Biochemist: The target is holo-[acyl-carrier-protein] synthase: MPGPGKVSVGIDVVDLDRFEDLLKRHGERAKNRFFTPYERNYCEGWKGGEFACFAGKFAAKEAFLKALGTGLAYGIRWKDIEVRNDKRGTPYLELSGKASALLGGRKVAVSISHSKSTAVAVSMIFPSH

The starting antibody Fv, numbered sequentially along each chain, is: VH: QVQLVQSGAEVKKPGASVKVSCKASGYTPRFYDDSWVRQAPGQGIEWMGWIFGFVDDTNYAQKVQGRVTMTTDRSTSTAYMDLRSLRSDDTAVYYCARYRYNVSALSSGGPDIEVWGQGTTVTVSS VL: DVVMTQSPLSLPVTLGQPASISCRSSQSLLENDGSNSLNWFQQRPGQSPRRLIYKVSNRASGVPDRFSGSGSGTDFTLKISRVEAEDVGFYYCMQEGRSSNTFGGGTKVEIK

A model of the two together, with the target as the first chain:
């Protein structure tokens, strides 16, 4: 039985210009460490919005780690937290490795939004059931 | 607050190597560069290179390419600069600097911050 | 490598008066996004360097507003609107490129 209705929540807010500067300076190796081939293919297809897309996915991974309560610890890798999109563009998380193990059978949700200057993500982890 | 503490002064003979350490106290940021510069006596500042501590990617000045190796140990928050085949014109004060990338829109965590070590005198004499 | 040339090499100034330092690059520093990766550093006597200005005109954290930077392409200027005693030392421009960084030769600022 899951605990009585406990939901874990994490939020993260990323400055688009600062994130773009980081990726322009160190981009290919940083992108490869952070993002799966799926995530890279998805964001690199955004005409004029590549860095905003990456910032949103980075914020989502951070929000998830905050909700999980571990940070990037216990052998969790950035690529273990894959931010995918359905046919309507709605983000969802696919977890692997240590991130999946620590999540257990719990369900997870994510939402991402952008302004001209920021990306924000929220992640929620629900008890089993 | 972050402080960078460098290893002590070194006296070396031509042809030897020197390894300077640069230890950061306090919080280790998620994204940072460790940069190295040097300043010969009475001279200006010369850039030697940087290492991006997230993926250990490096970029070296052409003048020292092939003779320098920069590394980082994230578990001790220490950067290293190893300069080989020393010559008398390598005599200088060597400085490290750490640049923290702050990608948070919540700027209460602070702007991008740059901190400098105190310098390490390396003397190369025959 | 990009060569950075500063002038003057020595700049005696009177307290409370303005000071101006020029920096010229051997190649345009203008990027495709309209930015220039030109920085200014200060080194007070006996101290480590510190960054004053990044991306031409942005003051680093804790830098007084009497310091300002301007320029584009190959020609850049650091200005001190009212020189104070603590401003004595050396000033360096530095270009920050993808493959290399280079410093200018430096400008010594001293009080008359």

How does it sit?

Structural biologist: Every structure and effect here is computed, not measured. Heavy Phe31 rests against target Leu22, Phe34 and Phe58, while CDR-H3 pairs its backbone with target Val13 and Asp15. Light Lys55 and Glu96 form salt bridges with target Asp21 and Arg25, respectively.

Biochemist: Tell me what heavy F31M and V55T with light K55L do to predicted affinity.

Structural biologist: They lower it. In the parent, heavy Phe31 meets a hydrophobic patch, heavy Val55 touches target Arg29 and Arg33, and light Lys55 supplies a charge that leucine lacks. The candidate has no reliable pose, so the cause stays open.

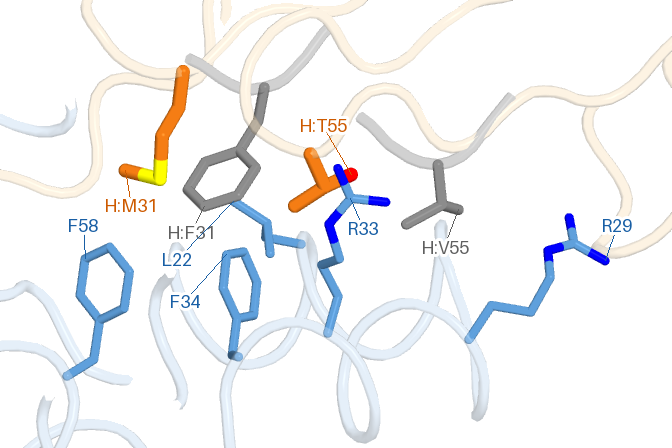
Heavy F31M and V55T near target Leu22, Arg33 and Phe34, with old side chains gray, new ones orange and target residues blue. The close-ups each come from a single predicted structure, whose polar contacts are dashed; a bond that most other predictions lack is treated as absent in the text.

Biochemist: Do heavy F54W and V103F with light K55Y improve predicted binding over the parent?

Structural biologist: No, it declines. Heavy Phe54 originally lies against target Arg33, Phe34 and Trp78, and heavy Val103 against target Phe19 and Phe58. Crowding or the missing lysine charge could matter, but the new placement is uncertain.

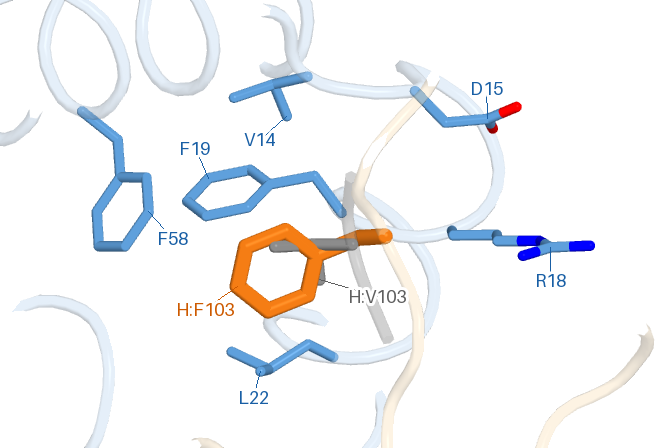
Heavy V103F near target Phe19, Leu22 and Phe58.

Biochemist: Does the candidate with heavy S104A, A105L and G110L show enhanced modelled affinity?

Structural biologist: No, greatly diminished. In the parent, heavy Ser104 makes a backbone hydrogen bond to target Arg18, which heavy Gly110 only grazes, and heavy Ala105 lies along target Val13. Added bulk may distort the loop, though no dependable pose confirms that.

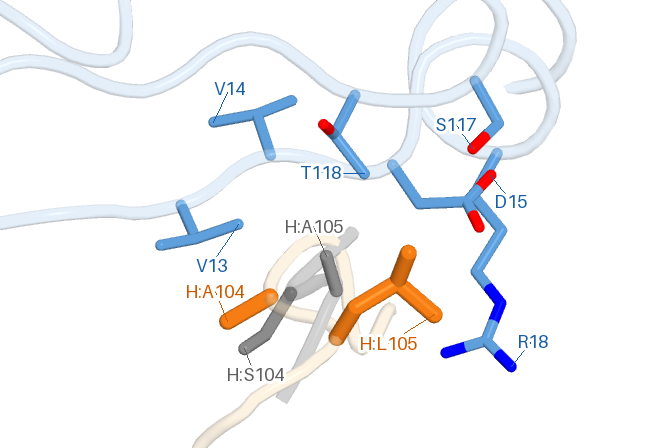
Heavy A105L and S104A beside target Val13, Asp15 and Arg18.

Biochemist: Do heavy F31T and V103K leave predicted binding intact?

Structural biologist: No, they severely impair it. Both original side chains touch target Phe58 and its hydrophobic neighbours. The new contacts are uncertain, but a small polar threonine and a charged lysine probably suit that surface poorly.

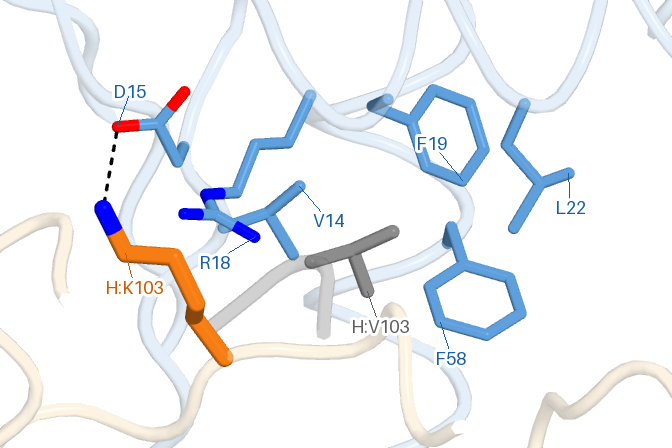
Heavy V103K near target Arg18, Phe19 and Phe58.

Biochemist: What do heavy D57G, N102Q and S104L do to computed affinity?

Structural biologist: They lower it sharply. Glycine cannot keep heavy Asp57's salt bridge with target Arg29, and the other changes may disturb backbone bonds to target Arg18. The candidate cannot be placed reliably, and no change is isolated.

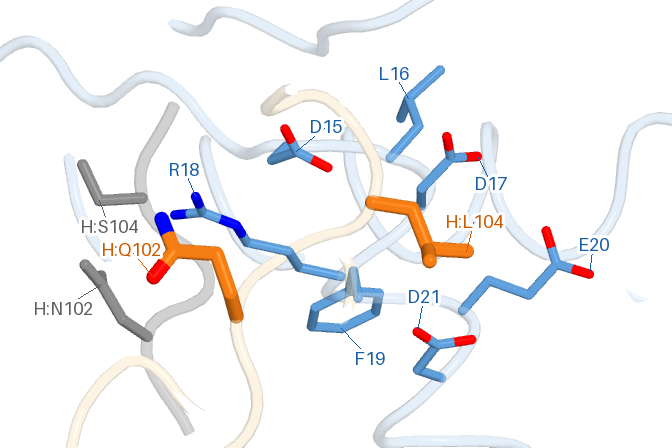
Heavy S104L and N102Q, laid onto the parent's pose, near target Asp15 and Arg18.

Biochemist: Compared with the parent, does heavy A105L alone improve predicted binding?

Structural biologist: Yes, it does. Leucine keeps alanine's backbone bond to target Val13 and its packing against Val13 and Asp15. Nearby, heavy Ser104 trades target Arg18 for Asp12, heavy Val103 gains target Arg18, and heavy Leu106 reaches target Ile11. The loop seems better seated, suggesting that the earlier loss involved heavy S104A, G110L or the combination. This becomes the parent.

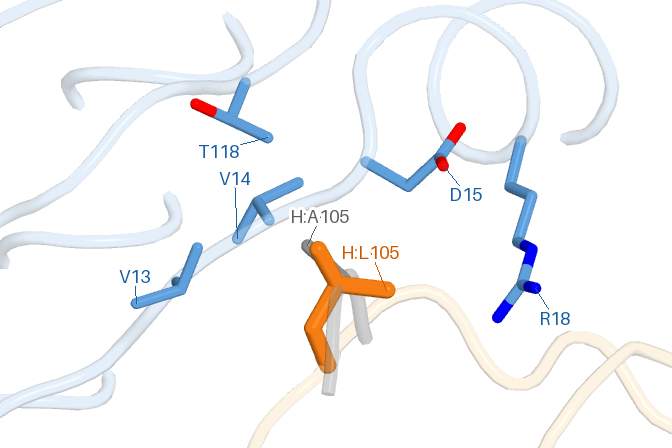
Heavy A105L beside target Val13 and Asp15.

Biochemist: Do heavy F54Y and V103I enhance modelled affinity?

Structural biologist: Yes, greatly. Heavy Tyr54 hydrogen-bonds to target Trp78, where phenylalanine only packed, and stays against target Phe34. Heavy Ile103 keeps valine's contacts with target Asp15, Arg18, Phe19 and Phe58, perhaps filling the space better. Either could drive the gain, and both carry forward.

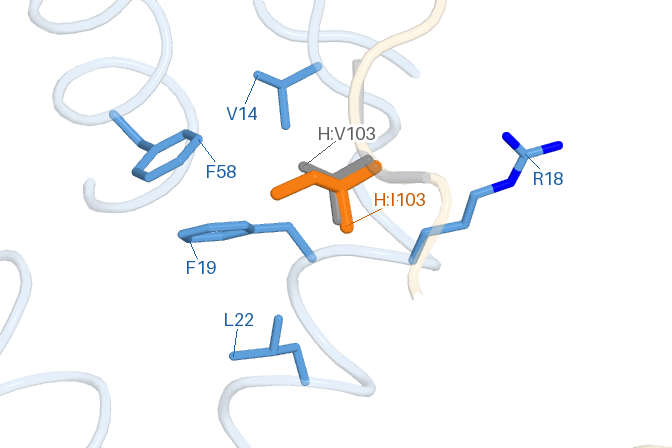
Heavy V103I among target Arg18, Phe19 and Phe58.

Biochemist: Does light S99R leave predicted binding intact?

Structural biologist: Yes, essentially untouched. Serine has no stable contact, while arginine hydrogen-bonds to the backbone of target Arg25. That bond brings no evident benefit, so the parent stays.

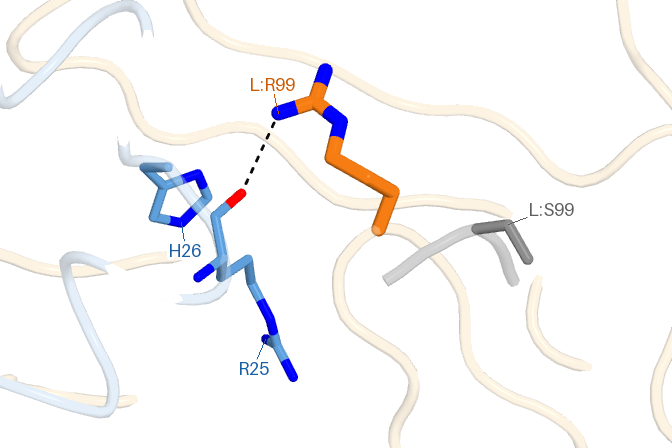
Light S99R near target Arg25 and His26.

Biochemist: Tell me what heavy F31M and D56W with light K55R do to expected affinity.

Structural biologist: They lower it substantially. Heavy Met31 keeps target Phe34 but loses Leu22 and Phe58, light Arg55 gives up the bridge to target Asp21, and the pose shifts. Heavy Trp56, like the aspartate, only brushes target Arg29. A flexible methionine may replace a broad ring poorly, though the changes act together.

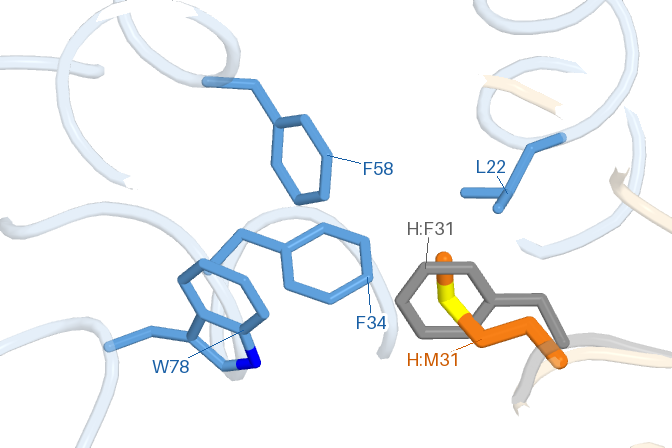
Heavy F31M near target Leu22, Phe34 and Phe58.

Biochemist: Is predicted binding improved with heavy V55H and D57V?

Structural biologist: No, it declines steeply. In this parent, heavy Val55 lies against target Arg29 and Arg33, and heavy Asp57 hydrogen-bonds to target His26. Valine cannot make that side-chain bond, and histidine may fit badly, but there is no trustworthy pose to check.

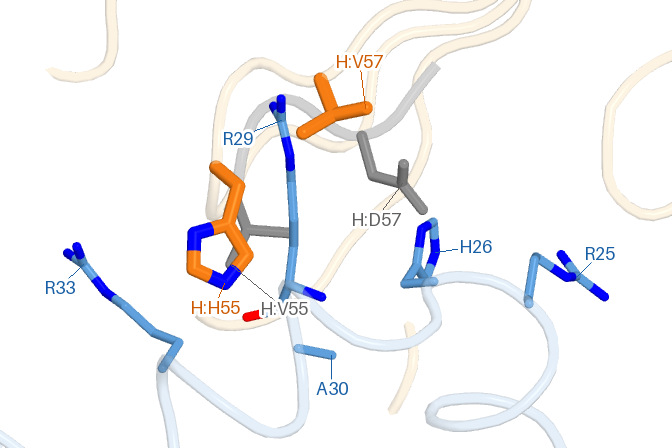
Heavy V55H and D57V near target His26, Arg29 and Arg33.

Biochemist: Does heavy D33E with light S99R and N101D show enhanced computed affinity?

Structural biologist: Yes, enhanced. Heavy Glu33 keeps aspartate's links to target Arg25 and His26, and its longer side chain adds packing against Arg25. Two previously unengaged positions join in: light Asp101 forms a salt bridge with that arginine, and light Arg99 bonds to its backbone. Light Glu96 loses its own bridge. The rearranged acids may hold the arginine better, though neither is isolated. All three changes enter the parent.

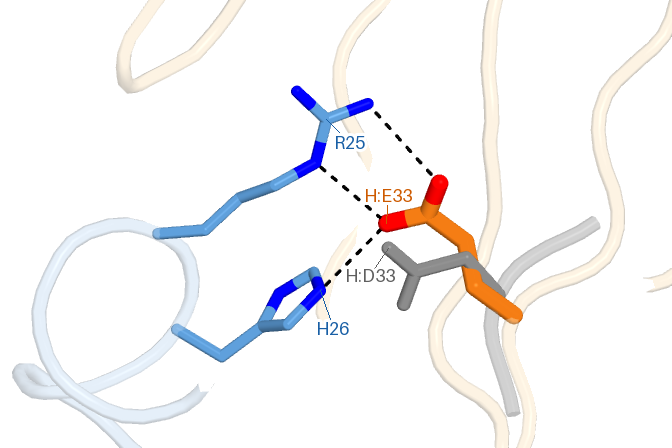
Heavy D33E beside target Arg25 and His26.

Biochemist: Does heavy E33G leave modelled binding intact?

Structural biologist: No, it impairs it. Glycine loses the salt bridge and packing with target Arg25 and the hydrogen bond to target His26. As a lone change, it suggests that this side chain contributes, so glutamate stays.

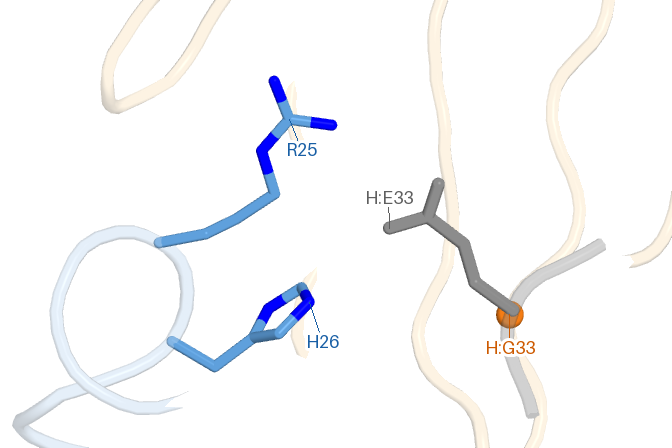
Heavy E33G beside target Arg25 and His26.

Biochemist: What does heavy F31G with light G97T and R99H do to predicted affinity?

Structural biologist: It lowers it sharply. Heavy Gly31 leaves the hydrophobic patch, the pose shifts, and heavy Tyr54 loses its bond to target Trp78. Light Thr97 keeps a backbone bond to target Arg25, but light His99 loses contact. The missing ring is a plausible cause, though not an isolated one.

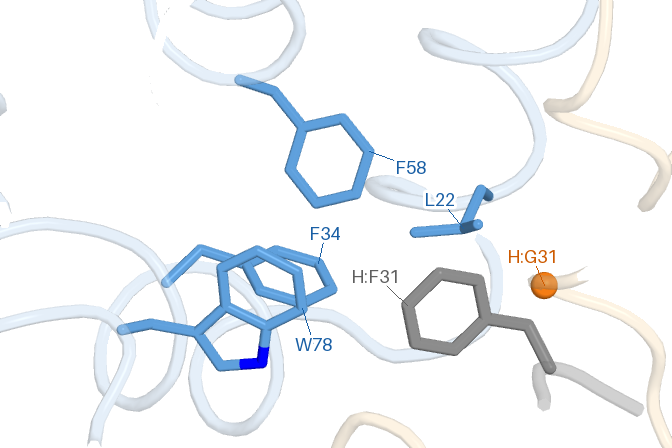
Heavy F31G near target Leu22, Phe34 and Phe58.

Biochemist: Do heavy L105Y and light D101Y improve expected binding over the parent?

Structural biologist: No, it declines greatly. Heavy Tyr105 retains the backbone bond to target Val13 but loses leucine's packing. Light Tyr101 touches and hydrogen-bonds to target Arg25 without pairing its charge. Both losses may contribute, and the parent stays.

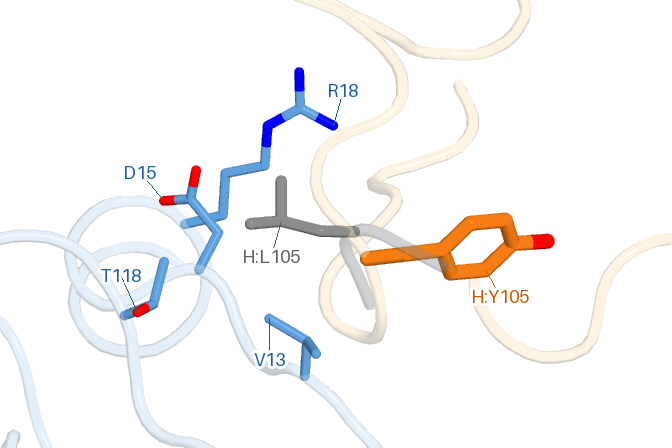
Heavy L105Y beside target Val13 and Asp15.

Biochemist: Which design comes out best?

Structural biologist: The one carrying heavy D33E, F54Y, V103I and A105L with light S99R and N101D, predicted to bind far better than the start: VH: QVQLVQSGAEVKKPGASVKVSCKASGYTPRFYEDSWVRQAPGQGIEWMGWIFGYVDDTNYAQKVQGRVTMTTDRSTSTAYMDLRSLRSDDTAVYYCARYRYNISLLSSGGPDIEVWGQGTTVTVSS VL: DVVMTQSPLSLPVTLGQPASISCRSSQSLLENDGSNSLNWFQQRPGQSPRRLIYKVSNRASGVPDRFSGSGSGTDFTLKISRVEAEDVGFYYCMQEGRRSDTFGGGTKVEIK

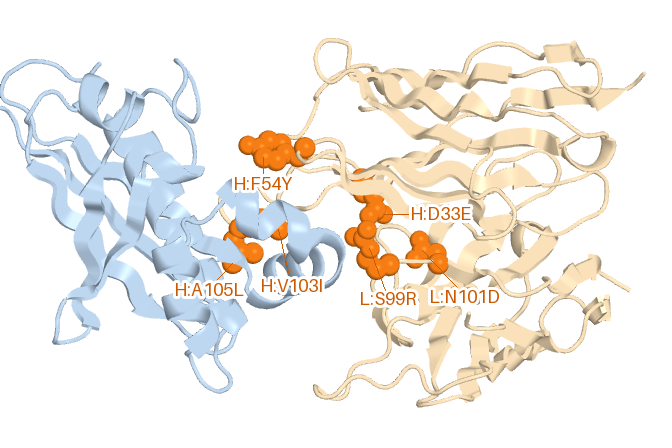
The whole final complex, with the target pale blue, the binder pale orange and side chains that differ from the start as orange spheres.

Biochemist: What does this target want from a binder?

Structural biologist: The predictions favor a hydrophobic centre, with heavy Phe31 and Ile103 covering the patch around target Leu22 and Phe58, and heavy Tyr54 offering a hydrogen bond to target Trp78. Along the target strand at Val13, they favor backbone pairing with an aliphatic leucine at heavy 105. Around target Arg25 and His26, they prefer acids at heavy 33, heavy 57 and light 101, with light Lys55 kept opposite target Asp21.

They disfavor stripping the side chain from heavy 33. Candidates also fare poorly when they lose the ring at heavy 31, put a ring or positive charge at heavy 103, or place tyrosine at heavy 105, though those warnings come from combined changes.